Mutational analysis of a minibinder against YbgF

The target is the bacterial Tol-pal system protein YbgF.

Target sequence: MEIGKKDIGGDTSKSTGNGVAKNQGKIQDKDKAYSAAYQIFKDGNYGKARTEFQNFLTTYPDTEHSDNAQFWIGECYFFEKKYEQAILEYEKVVKNYPRGSKVPYAFLKQGLSFLNLGDKTSAKLLLQQVIKDYPNTNQARIARAKLQEIK

Starting binder sequence: MDAEEIIEKMADRDMRIKIILILLKRIARRRGGSSEEAKKEFVELLRQQRDDLSDEEIRLFIAVFMQMMGGVFSEEDVEELFEEIFEEDEE

Predicted starting complex, target first:
Amino acid sequence: MEIGKKDIGGDTSKSTGNGVAKNQGKIQDKDKAYSAAYQIFKDGNYGKARTEFQNFLTTYPDTEHSDNAQFWIGECYFFEKKYEQAILEYEKVVKNYPRGSKVPYAFLKQGLSFLNLGDKTSAKLLLQQVIKDYPNTNQARIARAKLQEIK
Amino acid sequence: MDAEEIIEKMADRDMRIKIILILLKRIARRRGGSSEEAKKEFVELLRQQRDDLSDEEIRLFIAVFMQMMGGVFSEEDVEELFEEIFEEDEE
């Protein structure tokens, strides 16, 4: 396997360490694992991306990427239109990373997932949760707009 | 107090429990079609959450599910589903 598809070979605008600690820099190992899983997600291979994000979380359960990785598992299910599974994975973001930056996103996406299931009551519950707990976020603004549409 | 009353009180204090209960009720109310299909969906839902729920919580969900599916269930029926939820994936 070639080194990150040369996406790393100076393509990352801020990365100057593209060849520095390419193997046992433990920080680079988790960053590479996360980036590889995210690339698979961007390619639309949601089943494989889910597996790779889950492998990442098994290896690195508590890093700056870990709430994102859990959120992306939910996104994989969401884009596959498996909304019940998405809701449950988003709940793991809330439970396992309650102070993480993805929590308001998770509540919003749970609400949107319930809307796609046709469950307006549950959708309102989750949309109101993000407004209540994260009122000054873009996700709360989106949730307020969405609640107006559900009426 | 029966299982549904207990789990509803827990759901009032725990969003995770409330979400699982909502999804369980959706499965059980899906029109009363194939009970085997509903059972499979229920087991999969709980397997996805089994590491985050206590054994007692899982048993409560099983009892609520069986009650909603309209049958009379024994303790052995509950234990069979409990074991199925914790069954390891086959290689």

All structures and binding outcomes reported here are computed, and none is measured.

Round 1. The binder variant Arg26His/Asp52Glu is predicted to behave as a compromised binder relative to its parent, the starting design. In the parent, Arg26 on helix 2 forms a salt bridge with target Glu84 and lies against target Leu117, hydrogen-bonding to its backbone. Asp52 on helix 3 pairs with target Lys95. Histidine is shorter than arginine and mostly uncharged, but the variant cannot be placed reliably, so the cause is uncertain.

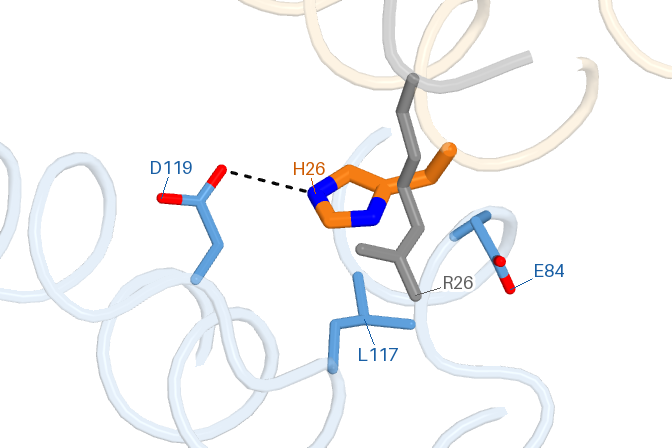
Arg26His near target Glu84, Leu117 and Asp119, with the old side chain gray, the new one orange and target residues blue. Each close-up shows one of several predicted models, with close polar atoms joined by dashes; some don't hold up in repeat predictions, and the text doesn't count them.

Round 2. Against the target, the Ile20Met/Arg26Asn/Gln48Arg form is expected to perform worse than the parent. Binder Ile20 only grazes target Leu88, whereas Gln48 rests against target Gln85 and Leu88 and hydrogen-bonds to Glu89, Lys92 and the Gln85 backbone. Arginine may fit this network poorly, and asparagine lacks the reach of Arg26. No dependable pose emerges to test either idea.

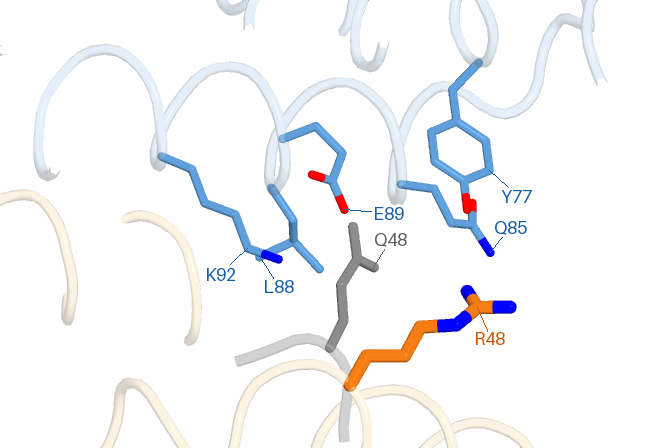
Gln48Arg with target Tyr77, Gln85, Leu88, Glu89 and Lys92.

Round 3. Leu23Met with Arg30Lys gives a probable impairment in the model. Binder Leu23 sits on a hydrophobic patch formed by target Ile87, Leu88 and Phe114, while Arg30, in a loop, hardly meets target Glu84. Flexible methionine may suit the patch less well than branched leucine, although the variant's placement is unresolved.

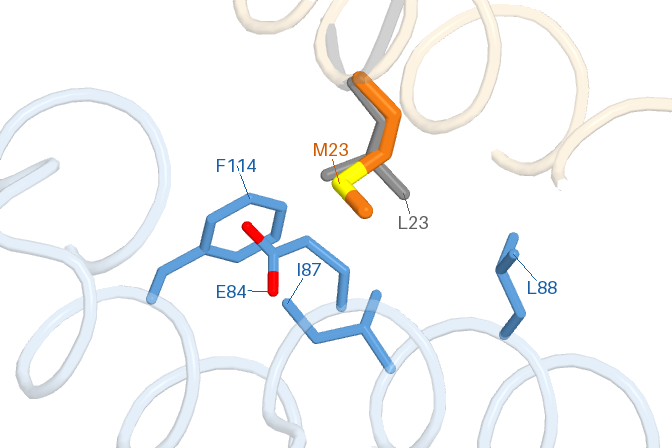
Leu23Met, overlaid on the earlier design's pose, with target Glu84, Ile87, Leu88 and Phe114.

Round 4. Variant Met15Arg/Glu44Arg is predicted to be an improved binder and becomes the parent. Met15 on helix 2 only brushes the target. Arg15 lies against target Glu91 and Phe107, forms a salt bridge with Glu91, and hydrogen-bonds to Gln110 and Gln129, a setting suited to a long chain with a cationic tip. Position 44 gains contact with target Gln85. These additions plausibly outweigh the lost contact between binder Lys18 and target Leu125, and the new proximity of binder Glu41 to the like-charged target Glu84.

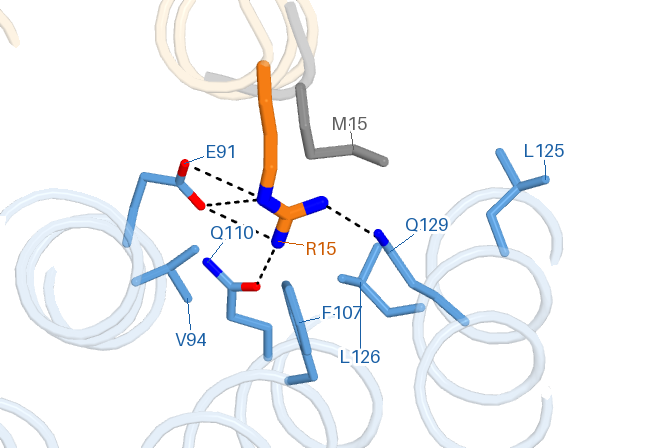
Met15Arg with target Glu91, Phe107, Gln110 and Gln129.

Round 5. The Arg26His/Gly32Asp form is computed to perform worse than the parent. Arg26 here still holds target Leu117, while Gly32 lies in a binder loop without lasting target contact. Histidine again accompanies an indeterminate pose, though replacing a flexible loop glycine could also contribute.

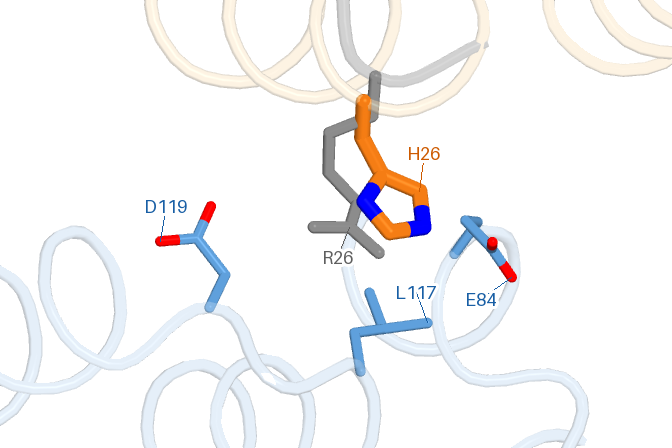
Arg26His with target Glu84, Leu117 and Asp119.

Round 6. For Arg15Ile/Arg26Gln/Gln48Leu, the prediction is a probable impairment. The binder shifts: Ile15 settles against target Ser122, Leu125 and Leu126, Gln26 leaves Leu117 to skim Glu84 and Gln85, and Leu48 meets Lys95. Binder Gln49 gains hydrogen bonds to target Glu91 and Lys95, but binder Leu23 loses target Glu84 and Phe114. Neither aliphatic replacement can reproduce its predecessor's side-chain hydrogen bonds, which may have fixed the original pose.

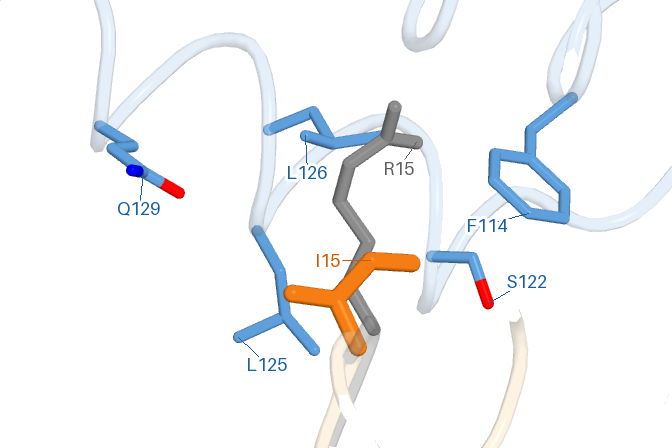
Arg15Ile, with the old binder overlaid on the new pose, near target Phe114, Ser122, Leu125 and Leu126.

Round 7. Variant Arg16Leu/Glu41Arg behaves as an improved binder in the model and is carried forward. Arg16 touches target Glu91 but sits near the like-charged Lys95, just as Glu41 sits near target Glu84. Leu16 and Arg41 make only marginal contacts, and binder Ile19 now rests against target Glu91. Relief of charge repulsion at one or both sites is the likely explanation.

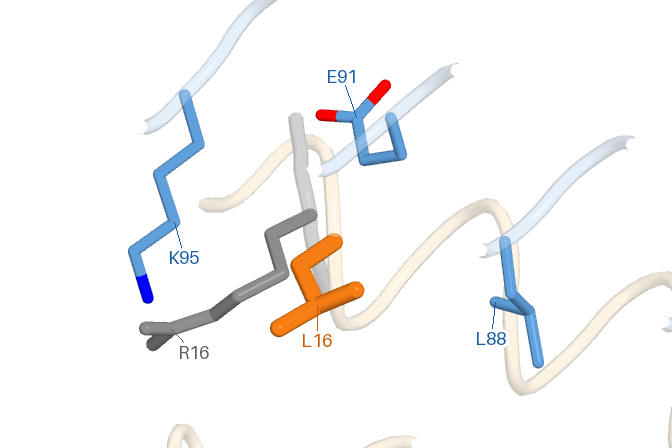
Arg16Leu with target Leu88, Glu91 and Lys95.

Round 8. The Arg15Tyr/Arg30Lys/Leu45Pro form is expected to perform far worse than the parent. It has no trustworthy pose. Tyrosine cannot supply the charge with which Arg15 binds target Glu91, and proline may distort helix 3 where Leu45 meets target Leu88. Either could outweigh the conservative loop mutation.

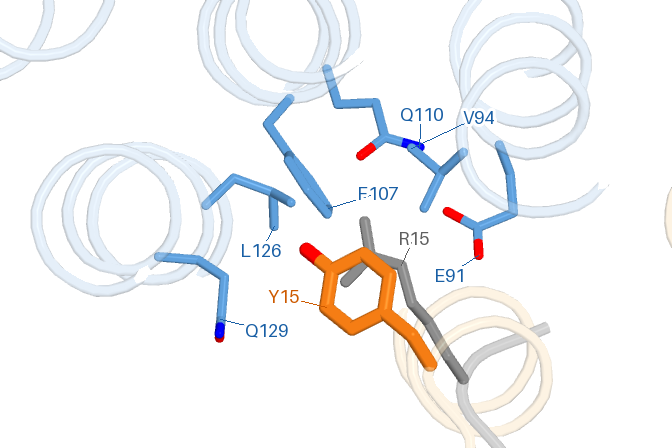
Arg15Tyr with target Glu91, Phe107 and Gln110.

Round 9. Arg26Phe/Ser35Asp/Gln49Ala makes probably no difference to predicted binding, and the parent is retained. Phe26 keeps contact with target Leu117 without the backbone hydrogen bond, Ala49 gives up a hydrogen bond and most contact with target Leu88, and position 35 stays off the interface. Arg26 therefore appears dispensable, and its removal alone may not explain the earlier impairments.

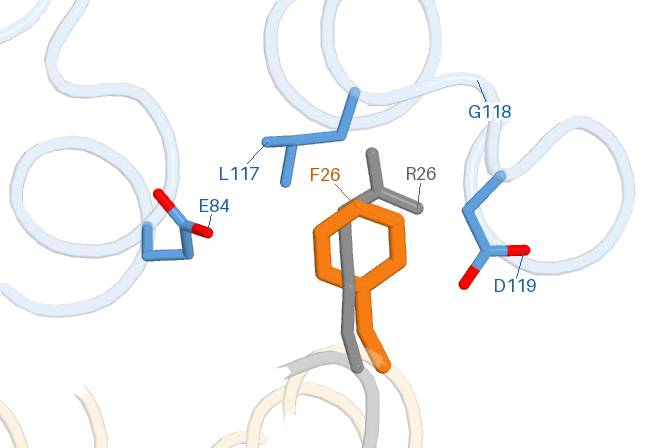
Arg26Phe with target Glu84, Leu117, Gly118 and Asp119.

Round 10. Variant Arg15Gly/Arg41Val is predicted to be a severely compromised binder. Gly15 scarcely reaches target Glu91 and loses Phe107 and Gln110, while Val41 lacks even the light contact of Arg41 with target Glu84. Binder Leu16, Leu45 and Asp52 gain contacts with target Glu91, Glu84 and Lys92, respectively, but apparently cannot compensate. Glycine may also destabilize helix 2.

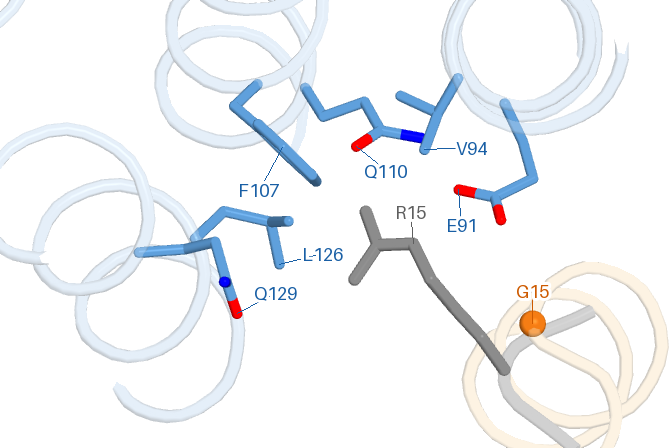
Arg15Gly with target Glu91, Phe107 and Gln110.

Round 11. The Ile22Arg/Arg26Ser/Leu45Val form is computed to perform better than the parent and replaces it. Arg22 preserves the contact of Ile22 with target Phe114, presumably through its aliphatic stem. Ser26 exchanges target Leu117 for Asp119, and Val45 touches target Glu84 as well as Leu88, although binder Gln48 loses some contact with target Glu89 and Lys92. Smaller side chains may let the helices seat more closely, but the contacts do not single out a cause.

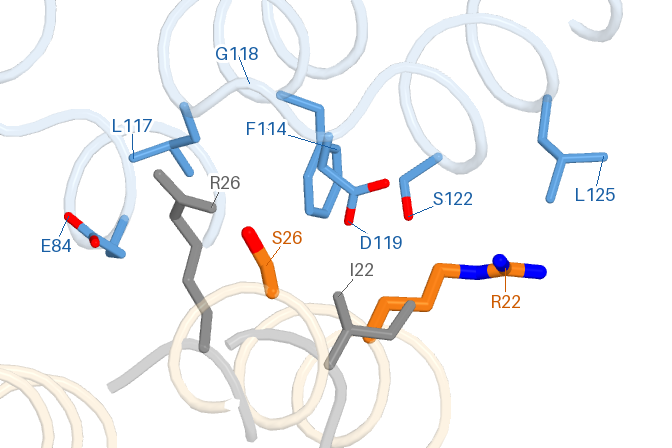
Ile22Arg and Arg26Ser with target Glu84, Phe114, Leu117 and Asp119.

Round 12. Lys18Phe with Lys25Leu is modelled as a probable impairment. Neither lysine contacts the target consistently. Phe18 only grazes target Leu125 and Leu126, Leu25 remains out of contact, and binder Arg22 gains a salt bridge to target Asp119 and a hydrogen bond to Ser122. These contacts leave the decline unexplained, though exposed hydrophobic surface or lost positive charge may matter.

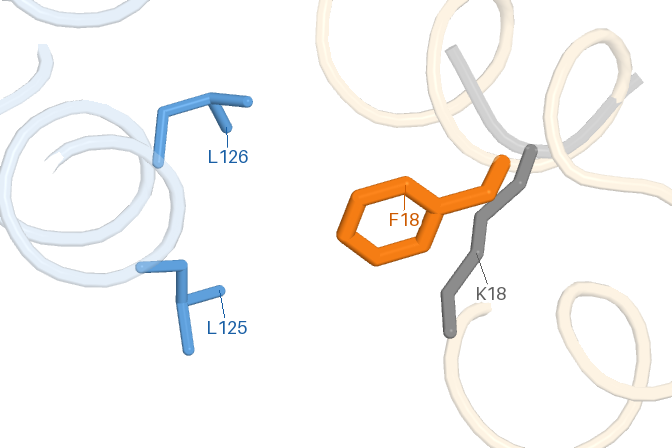
Lys18Phe with target Leu125 and Leu126.

Round 13. Variant Leu46Met/Glu57Asp is predicted to be equivalent to the parent, which is kept. Both mutations, on binder helices 3 and 4, are conservative, and neither position engages the target before or after.

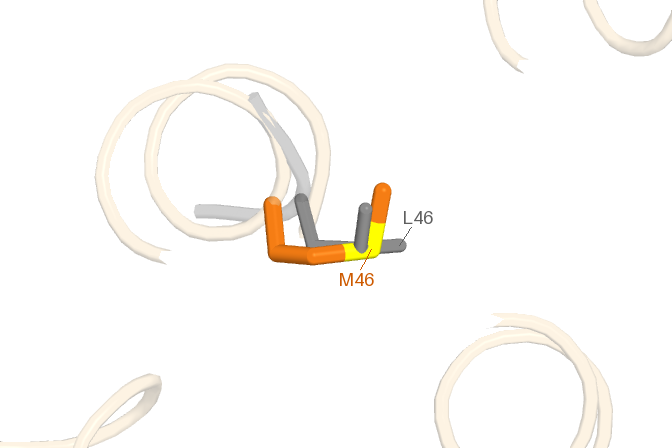
Leu46Met, with no target residue close enough to be drawn.

Round 14. The Arg15Met/Leu16Phe/Arg41Lys form is expected to perform far worse than the parent. Lys41 retains the salt bridge that Arg41 now makes with target Glu84, although binder Val45 loses contact with that glutamate. Phe16 leans on target Lys95, which Leu16 only brushes. Met15 keeps just a faint contact with target Glu91, making the loss of the Arg15 interactions the likeliest cause.

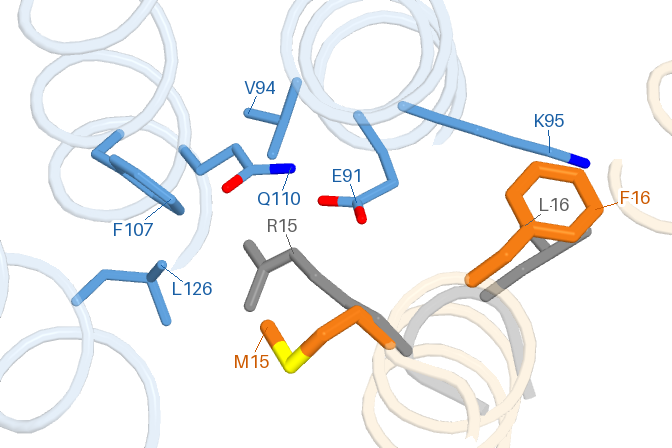
Arg15Met and Leu16Phe with target Glu91, Lys95, Phe107 and Gln110.

Round 15. For Arg15Gln/Arg44Trp/Val45Thr, the prediction is a large impairment. Gln15, shorter and neutral, only skims target Glu91 and Phe107, suggesting that polarity alone cannot replace arginine. Trp44 contacts target Gln85 more fully than Arg44, but Thr45 loses target Glu84 and most contact with Leu88. Binder Gln48 also loses its hydrogen bonds to target Gln85 and Glu89, so both helices may share in the decline.

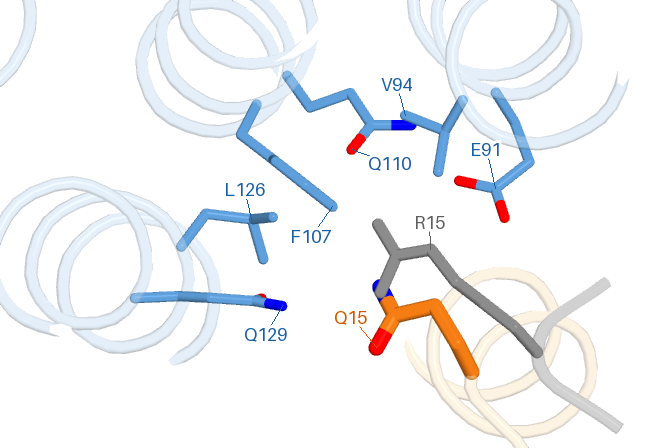
Arg15Gln with target Glu91, Phe107 and Gln110.

The best design is that of round 11, which carries Met15Arg, Arg16Leu, Ile22Arg, Arg26Ser, Glu41Arg, Glu44Arg and Leu45Val. Its interface is modelled with confidence, and it is predicted to bind far better than the starting design.

Final binder sequence: MDAEEIIEKMADRDRLIKIILRLLKSIARRRGGSSEEAKKRFVRVLRQQRDDLSDEEIRLFIAVFMQMMGGVFSEEDVEELFEEIFEEDEE

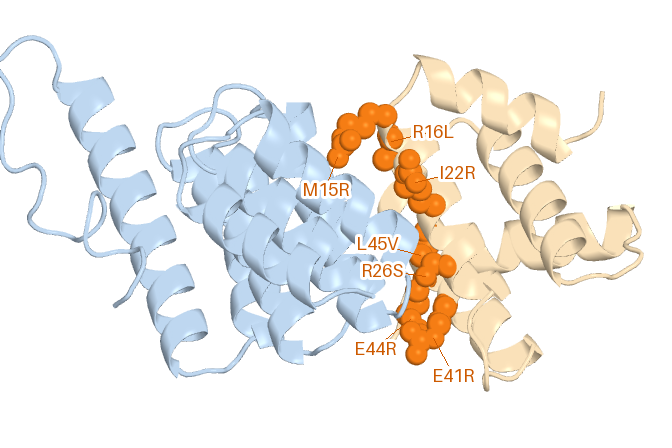
The final complex, with the target pale blue, the binder pale orange and side chains that differ from the start shown as orange spheres.

The predictions favor a binder that covers the target's hydrophobic patch and complements the acidic residues beside it. Binder Leu23 occupies the patch at target Ile87, Leu88 and Phe114, supported by Ile19 and Arg22 against Phe114 and by Val45 and Gln49 against Leu88. Arginine at binder position 15 engages target Glu91, Phe107 and Gln110. Every replacement of it accompanies a predicted decline, although none is tested alone. The models also favor a positive charge at binder position 41 facing target Glu84, a neutral residue at 16 near target Lys95, and glutamine at 48 to hydrogen-bond with target Gln85 and Glu89. Position 26 accepts serine or phenylalanine, while histidine, asparagine and glutamine appear there only in poorer variants. The predictions argue against like charges facing across the interface, proline or glycine within the contacting helices, and added hydrophobic side chains that hardly reach the target.